# Mutating a nanobody against Ribonuclease BN

The target is Ribonuclease BN: MSYRCTILGCGSSGGVPRIGMNWGSCDPDNPKNRRLRCSALIERTGSGGRTSVLIDTSPDFREQILSTRLTALDGVLYTHDHADHTHGIDDLRMVAFAMKKRVDVYFNRETGESLKTRFKYCFETPAGSPYMPMLNGHEIDGLKPIAIAGGGGTISAQPVIQCHGSIQSLGYRVSNLAYSPDINDIPPQSIPLLEGLDVWIVDALRHTPHESHFSVKQALAWVERLKPKRTILTHMTSELDYETLVRQLPEGVEPAYDGMMISFT

Our starting nanobody, numbered sequentially along the chain, is: EVQLVESGGGVVQPGGSLRLSCAASGFTLDNYNNYWYRQAAGIERELIASISFIGEIRYVDSVKGRFTISRDNSENTMYLQMNSLRAEDTGLYYCATLDPLDPHAEPVWGQGTLVTVSS

Predicted starting complex, target first:
């Protein structure tokens, strides 16, 4: 049995380049510097086909899903309620239509309350409207793993509580891969969940500190402590040129690029 | 050109049954959310039953257990089987359809079929 993670977007909240055509330090001629907003697709292949789980619905959701050629999602996991992780949620109605089934989405209580307030029609019939909602919202039960069944078998996603400035975000661990966007520190109860990783996809916003994201240096300090076999940096601003990072990063650490595929067991 | 045409209305005694039909043309009914509404004299239209594009069915409490909505995709037709009819079920019955892919869509309405329940 095999898993695959596809990084659908690895840019900061404004993407790379930002609107206004500002590439920062990124070489605009290198396609690996064009970064959509953060999302990842985890797939499991089995005898019955594939199970597909999406993490976050970025503002670039339509382009990201079209690039995968998927016509179905077995589940969607949300990390937190910020716009660059949620604002593609409306386009899940196209997935629901293609599947002839509501899309199952998963969030903690705080994220769920935020999404149900901002996108109420996705979850509930609006007053005075005949519109029927396209999503099934599921509140995550503490730190219990989420089991998402599909044609490829079950994907078990372990929520991992993360510090994200003044709020918490959720990372997700599947088997020996963890996806940790939008993180500036790891609370003590989460550290054991990030041990023994083959692959760690982790937030590294820029070189200078930020109150809600790891800098490159801070991410690398955690890599030294946790010792994953392979580390992939995501959620990168236009300060972080792809080729410059490839030359500067230690062995076993590499920057992401949109469309990057990672096989794991 | 999206059209909905209701039929099957008529006069019936209390406790009787009627079957309403809603024939659709210009679109495929099962790709849409489909509705039955009724309007009694002097009252606003009331949603009474629905069947979504994924087959989810809902009823208002006043008709639950007495009315059954169904859809025949090969005939592109929706039905409302009305049993145990009461005087308060008298009214003009409309079918409506709504594009599930457009959250700003307005319903498309039929012209209605009259149901009279009288002793």
């Amino acid at each position: 049995m095999s898993y695959r993670c596809t990084i659908l977007g690895c840019g900061s909240s404004g993407g790379v380049p930002r609107i206004g055509m500002n590439w920062g330090s990124c070489d605009p001629d290198n396609p690996k510097n064009r970064r959509l907003r953060c999302s990842a697709l985890i797939e499991r292949t089995g005898s019955g086909g594939r199970t597909s789980v999406l993490i976050d619905t970025s503002p670039d959701f339509r382009e990201q899903i079209l690039s995968t050629r998927l016509t179905a999602l077995d589940g969607v996991l949300y990390t937190h309620d910020h716009a660059d992780h949620t604002h593609g949620i409306d386009d899940l109605r196209m997935v629901a239509f293609a599947m002839k089934k509501r899309v199952d989405v998963y969030f903690n209580r705080e994220t769920g309350e935020s999404l149900k307030t901002r996108f109420k029609y996705c979850f509930e019939t609006p007053a005075g409207s005949p519109y029927m909602p396209m999503l099934n919202g599921h509140e995550i039960d503490g730190l219990k793993p989420i089991a998402i069944a599909g044609g490829g078998g079950t994907i078990s996603a372990q929520p991992v509580i993360q510090c994200h400035g003044s709020i918490q975000s959720l990372g997700y661990r599947v088997s020996n891969l963890a996806y940790s966007p939008d993180i500036n520190d790891i609370p003590p109860q989460s550290i054991p969940l990030l041990e023994g990783l083959d692959v760690w996809i982790v937030d590294a916003l820029r070189h200078t500190p930020h109150e809600s994201h790891f800098s490159v240096k801070q991410a690398l300090a955690w890599v030294e402590r946790l010792k994953p076999k392979r580390t992939i940096l995501t959620h990168m601003t236009s300060e972080l040129d792809y080729e410059t990072l490839v030359r500067q990063l230690p062995e076993g650490v590499e920057p992401a690029y949109d469309g990057m595929m990672i096989s794991f067991t | 050109e999206v059209q909905l045409v209701e039929s099957g209305g008529g006069v019936v005694q209390p406790g009787g049954s009627l079957r309403l039909s809603c024939a659709a043309s210009g679109f495929t009914l099962d790709n849409y959310n489909n509705y039955w509404y009724r309007q009694a004299a002097g009252i606003e239209r009331e949603l009474i039953a629905s069947i979504s594009f994924i087959g989810e069915i809902r009823y208002v409490d006043s008709v639950k257990g007495r009315f059954t909505i169904s859809r025949d995709n090969s005939e592109n037709t929706m039905y409302l089987q009305m049993n145990s009819l009461r005087a308060e079920d008298t009214g003009l019955y409309y079918c409506a359809t709504l594009d599930p892919l457009d959250p700003h869509a307005e319903p498309v309405w039929g012209q209605g079929t009259l149901v009279t329940v009288s002793s």

None of these binders has been made or tested, so every structure and every effect on binding is a prediction.

## Step 1: E56R

We begin in CDR2 with E56R, which comes out far behind the starting design in the prediction. E56 forms a salt bridge with the target's R102, and with arginine there, the nanobody cannot be placed with confidence. The likely reason is that an attraction has become a repulsion. The starting sequence remains our working design.

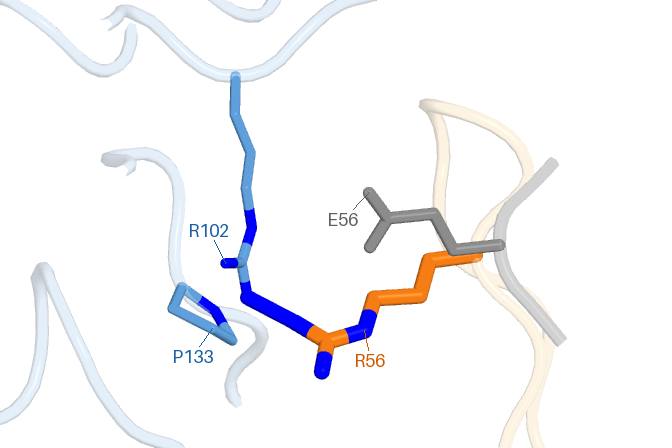
E56R beside target R102 and P133, with the old side chain in gray, the new one in orange and target residues in blue. Each close-up shows one of several predicted models, with close polar atoms joined by dashes; a bond that most other predictions lack is treated as absent in the text.

## Step 2: I54R and P100L

Together, I54R in CDR2 and P100L in CDR3 fall well behind in the prediction. Binder I54 rests against target K100 and K101, and binder P100 against target F97, but the variant has no reliable pose. Arginine may repel the lysines, or losing proline may loosen the loop; we cannot separate the two. We keep neither.

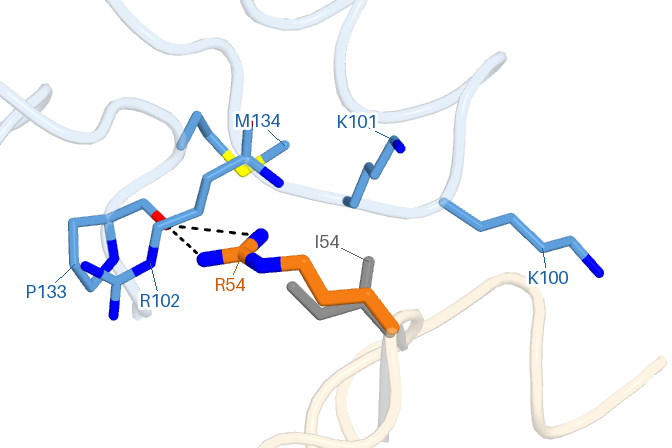
I54R near target K100, K101 and R102.

## Step 3: S52D

S52D, in CDR2, comes out level in the prediction. Serine lies against target M132, whereas aspartate makes a salt bridge with target R102. The binder's I54 also gains contact with R102, and its R58 with M132. So a new salt bridge need not improve a design, and S52 stays.

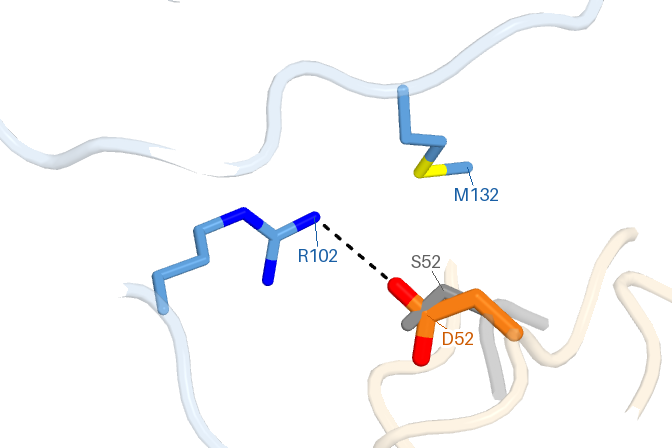
S52D with target R102 and M132.

## Step 4: P103R

With P103R in CDR3, the design comes out ahead in the prediction. Proline only grazes target R93 and Y131. Arginine forms a salt bridge with target D90, leans on Y121 and makes a backbone hydrogen bond to Y131, while binder L101 now packs against R93. These gains apparently outweigh placing a positive charge near R93. P103R enters the working design.

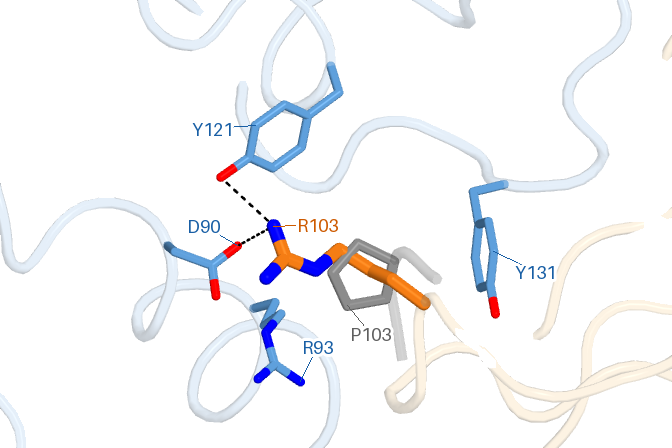
P103R among target D90, R93, Y121 and Y131.

## Step 5: I54A

Back in CDR2, I54A roughly ties with the working design in the prediction. Alanine touches target K100 just as isoleucine does, and binder N33 picks up contact with target M132. Bulk seems dispensable here, but with no gain, we keep I54.

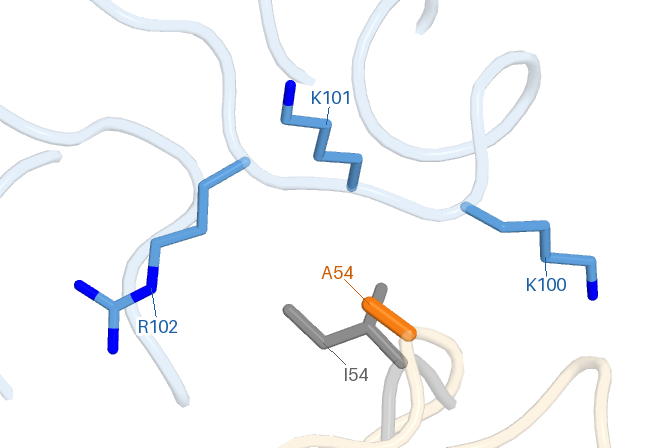
I54A alongside target K100, K101 and R102.

## Step 6: L98P and L101E

The prediction puts the CDR3 pair L98P and L101E far behind. Consider what these leucines do: L98 sits against target P130 and Y131, while L101 contacts target R93, M94 and F97 and makes a backbone hydrogen bond to R93. Without them, no convincing complex emerges. Either mutation could be responsible, and both are dropped.

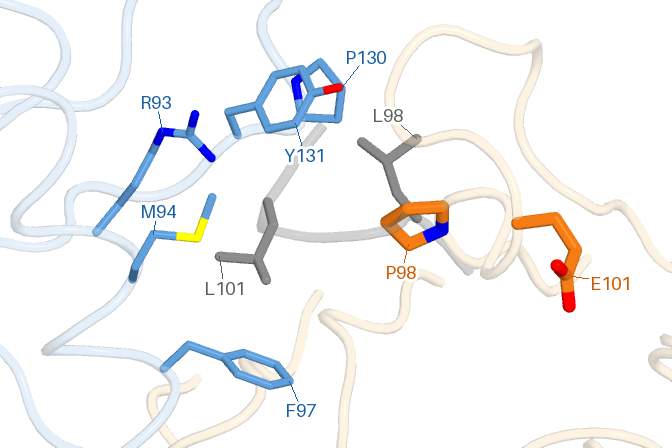
L101E and L98P laid onto the earlier design's pose, with target R93, M94, F97, P130 and Y131.

## Step 7: L101D

L101D, alone in CDR3, lands far behind in the prediction. Leucine's fit against target R93, M94 and F97 gives way to an uncertain pose. You might expect aspartate to suit R93, but methionine and phenylalanine probably need a hydrophobic partner. L101 stays.

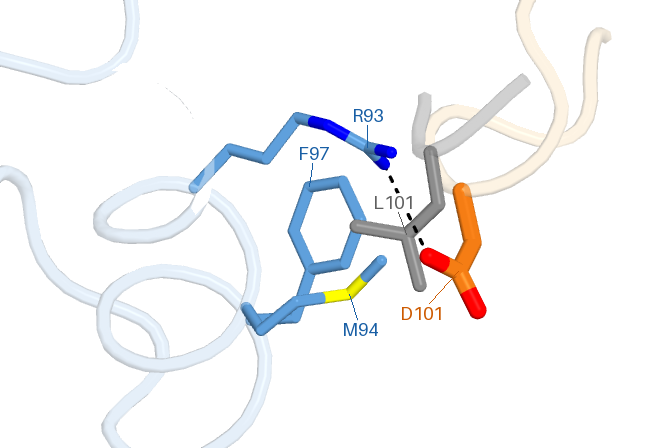
L101D with target R93, M94 and F97.

## Step 8: D99L

D99L, also in CDR3, trails by a wide margin in the prediction. The aspartate hardly reaches target Y131, yet leucine leaves the nanobody without a dependable placement. Target contacts don't explain this; perhaps D99 supports the loop's own shape. We retain it.

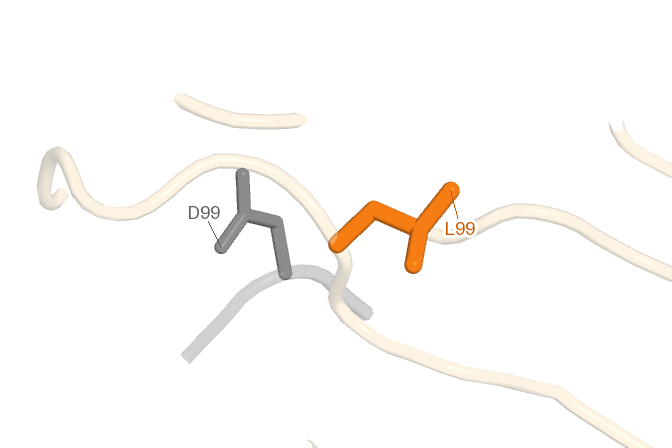
D99L, with no target residue close enough to draw.

## Step 9: L98P

Now take L98P by itself: it comes out far behind in the prediction. Where leucine meets target P130 and Y131, proline yields no trustworthy arrangement, possibly because it both removes packing and constrains the CDR3 backbone. This mutation alone is therefore enough for a setback like that of step 6, and we discard it.

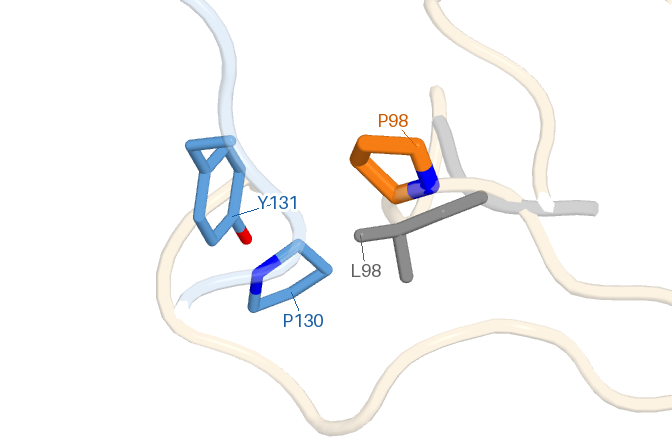
L98P beside target P130 and Y131.

## Step 10: R58S and L101Y

Combining R58S in CDR2 with L101Y in CDR3 leaves the design well behind in the prediction. Binder R58 hydrogen-bonds to target T125, though it lies near the similarly charged R102, and binder L101 nestles against target R93, M94 and F97. The variant's pose is unresolved. Tyrosine may be too large, or arginine may be missed, and neither mutation goes forward.

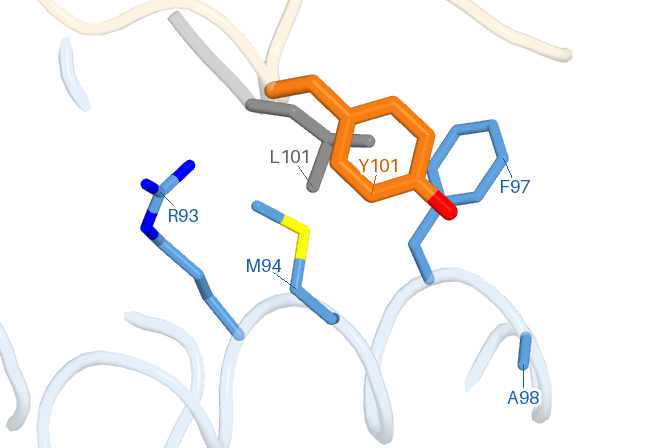
L101Y near target R93, M94, F97 and A98.

## Step 11: I51L

I51L makes essentially no difference in the prediction. Neither residue at this CDR2 position holds a steady contact with the target, and their similar chemistry presumably preserves the fold. The working design keeps I51.

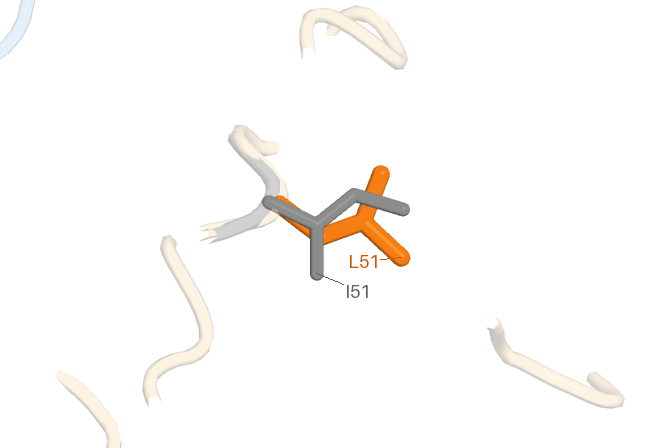
I51L, with no target residue within drawing range.

## Step 12: D102L

In CDR3, D102L finishes about even in the prediction. Binder D102 makes a backbone hydrogen bond to target Y131, while leucine merely brushes that residue. The bond appears to be expendable, but the mutation brings no advantage and is left out.

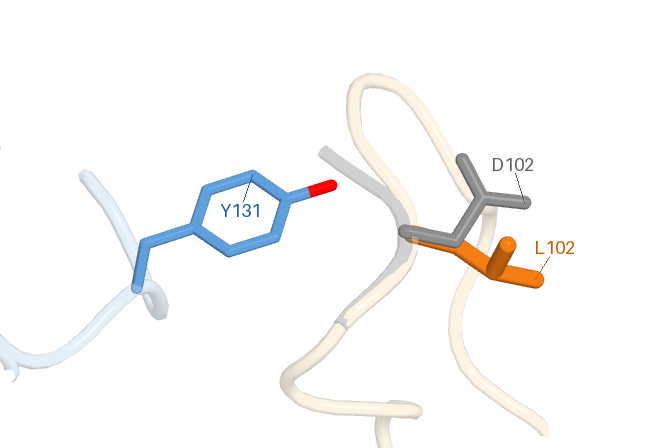
D102L next to target Y131.

## Step 13: D99E

The prediction has D99E, in the same loop, level with the working design. Aspartate's faint touch on target Y131 gives way to no lasting contact. Since glutamate is tolerated and leucine is not, we can infer that charge or polarity matters here, perhaps within the nanobody itself. D99 remains.

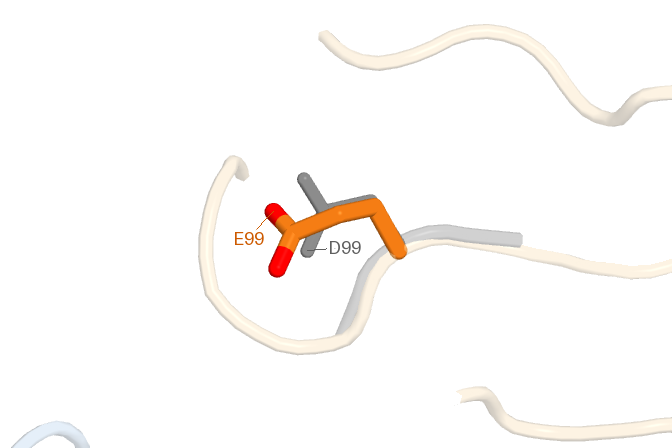
D99E, with no target residue near enough to show.

## Step 14: N33W and P107L

N33W in CDR1 and P107L in CDR3 together move the design ahead in the prediction. Asparagine scarcely meets target M132, but tryptophan spreads across Y131, M132 and M134. At binder position 107, proline has no steady contact, whereas leucine reaches target P130. Binder L101, meanwhile, stops packing against target R93. Covering more hydrophobic surface plausibly explains the gain, though we cannot credit either mutation alone. Both join P103R in the working design.

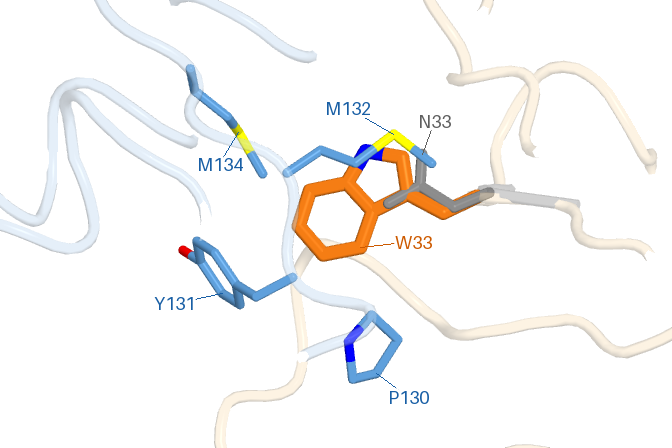
N33W with target P130, Y131, M132 and M134.

## Step 15: F53V and I54D

The CDR2 neighbours F53V and I54D come out far behind in the prediction. Phenylalanine contacts target A96, F97, K100 and M134, and valine retains only F97. Aspartate, like isoleucine, lies against target K100 and K101, and it forms no salt bridge. Lost aromatic packing is a reasonable suspect, but the new charge could contribute. We take neither forward.

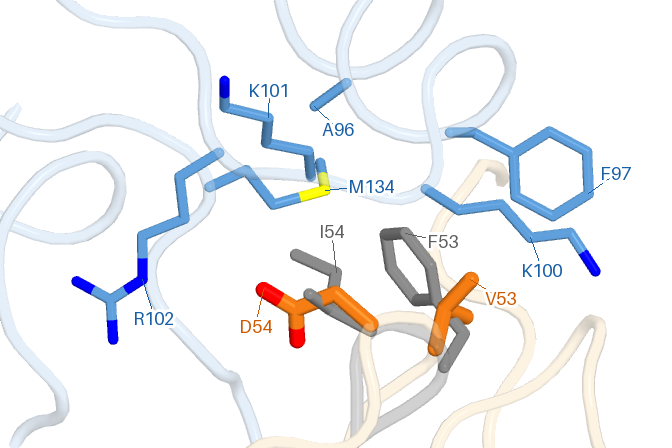
F53V and I54D among target A96, F97, K100, K101 and M134.

## Step 16: Y35H

Y35H, in CDR1, pulls ahead in the prediction. Histidine preserves tyrosine's packing against target P130 and the hydrogen bond to its backbone, but gives up target M132. The binder's S50 and R58 now touch M132, and R58 loses its hydrogen bond to target T125. The smaller ring may let these residues settle around the methionine. We keep Y35H.

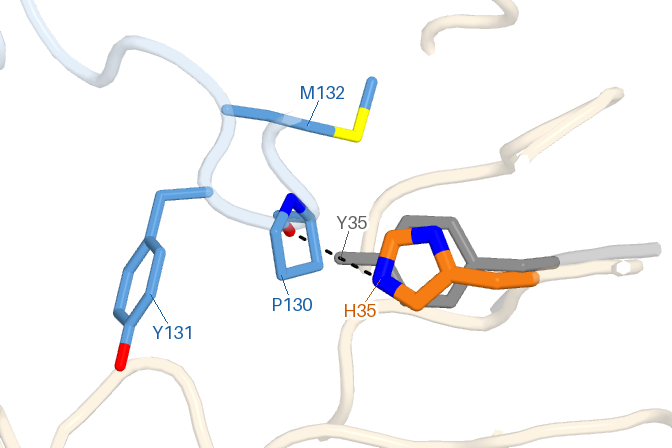
Y35H beside target P130, Y131 and M132.

## N33W, Y35H, P103R and P107L together

The best design overall carries these four mutations. It comes out far ahead of the start in the prediction, with a confidently modelled interface.

Its sequence is: EVQLVESGGGVVQPGGSLRLSCAASGFTLDNYWNHWYRQAAGIERELIASISFIGEIRYVDSVKGRFTISRDNSENTMYLQMNSLRAEDTGLYYCATLDPLDRHAELVWGQGTLVTVSS

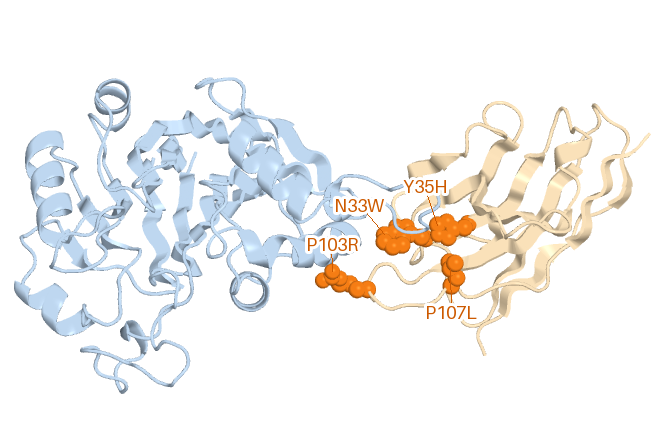
The whole final complex, with the target in pale blue, the binder in pale orange and side chains that differ from the start as orange spheres.

So what does this target want from a binder? Along its loop from P130 to M134, the predictions favor hydrophobic cover from binder W33, L98 and L107, with histidine at 35 hydrogen-bonding to the target backbone. Around the target's helical M94 and F97, they favor leucine at binder position 101, accompanied by P100 and the aromatic F53.

They also favor complementary charges: binder R103 for target D90, and binder E56 for target R102. The binder's D30 and N31 add hydrogen bonds to target K100, and position 99 does best staying acidic despite having little contact.

The predictions argue against reversing the binder's charge at 56, or placing proline at 98, leucine at 99 or an acid at 101. The pairs I54R with P100L, R58S with L101Y, and F53V with I54D are also best avoided, although we cannot say which member of each does the harm.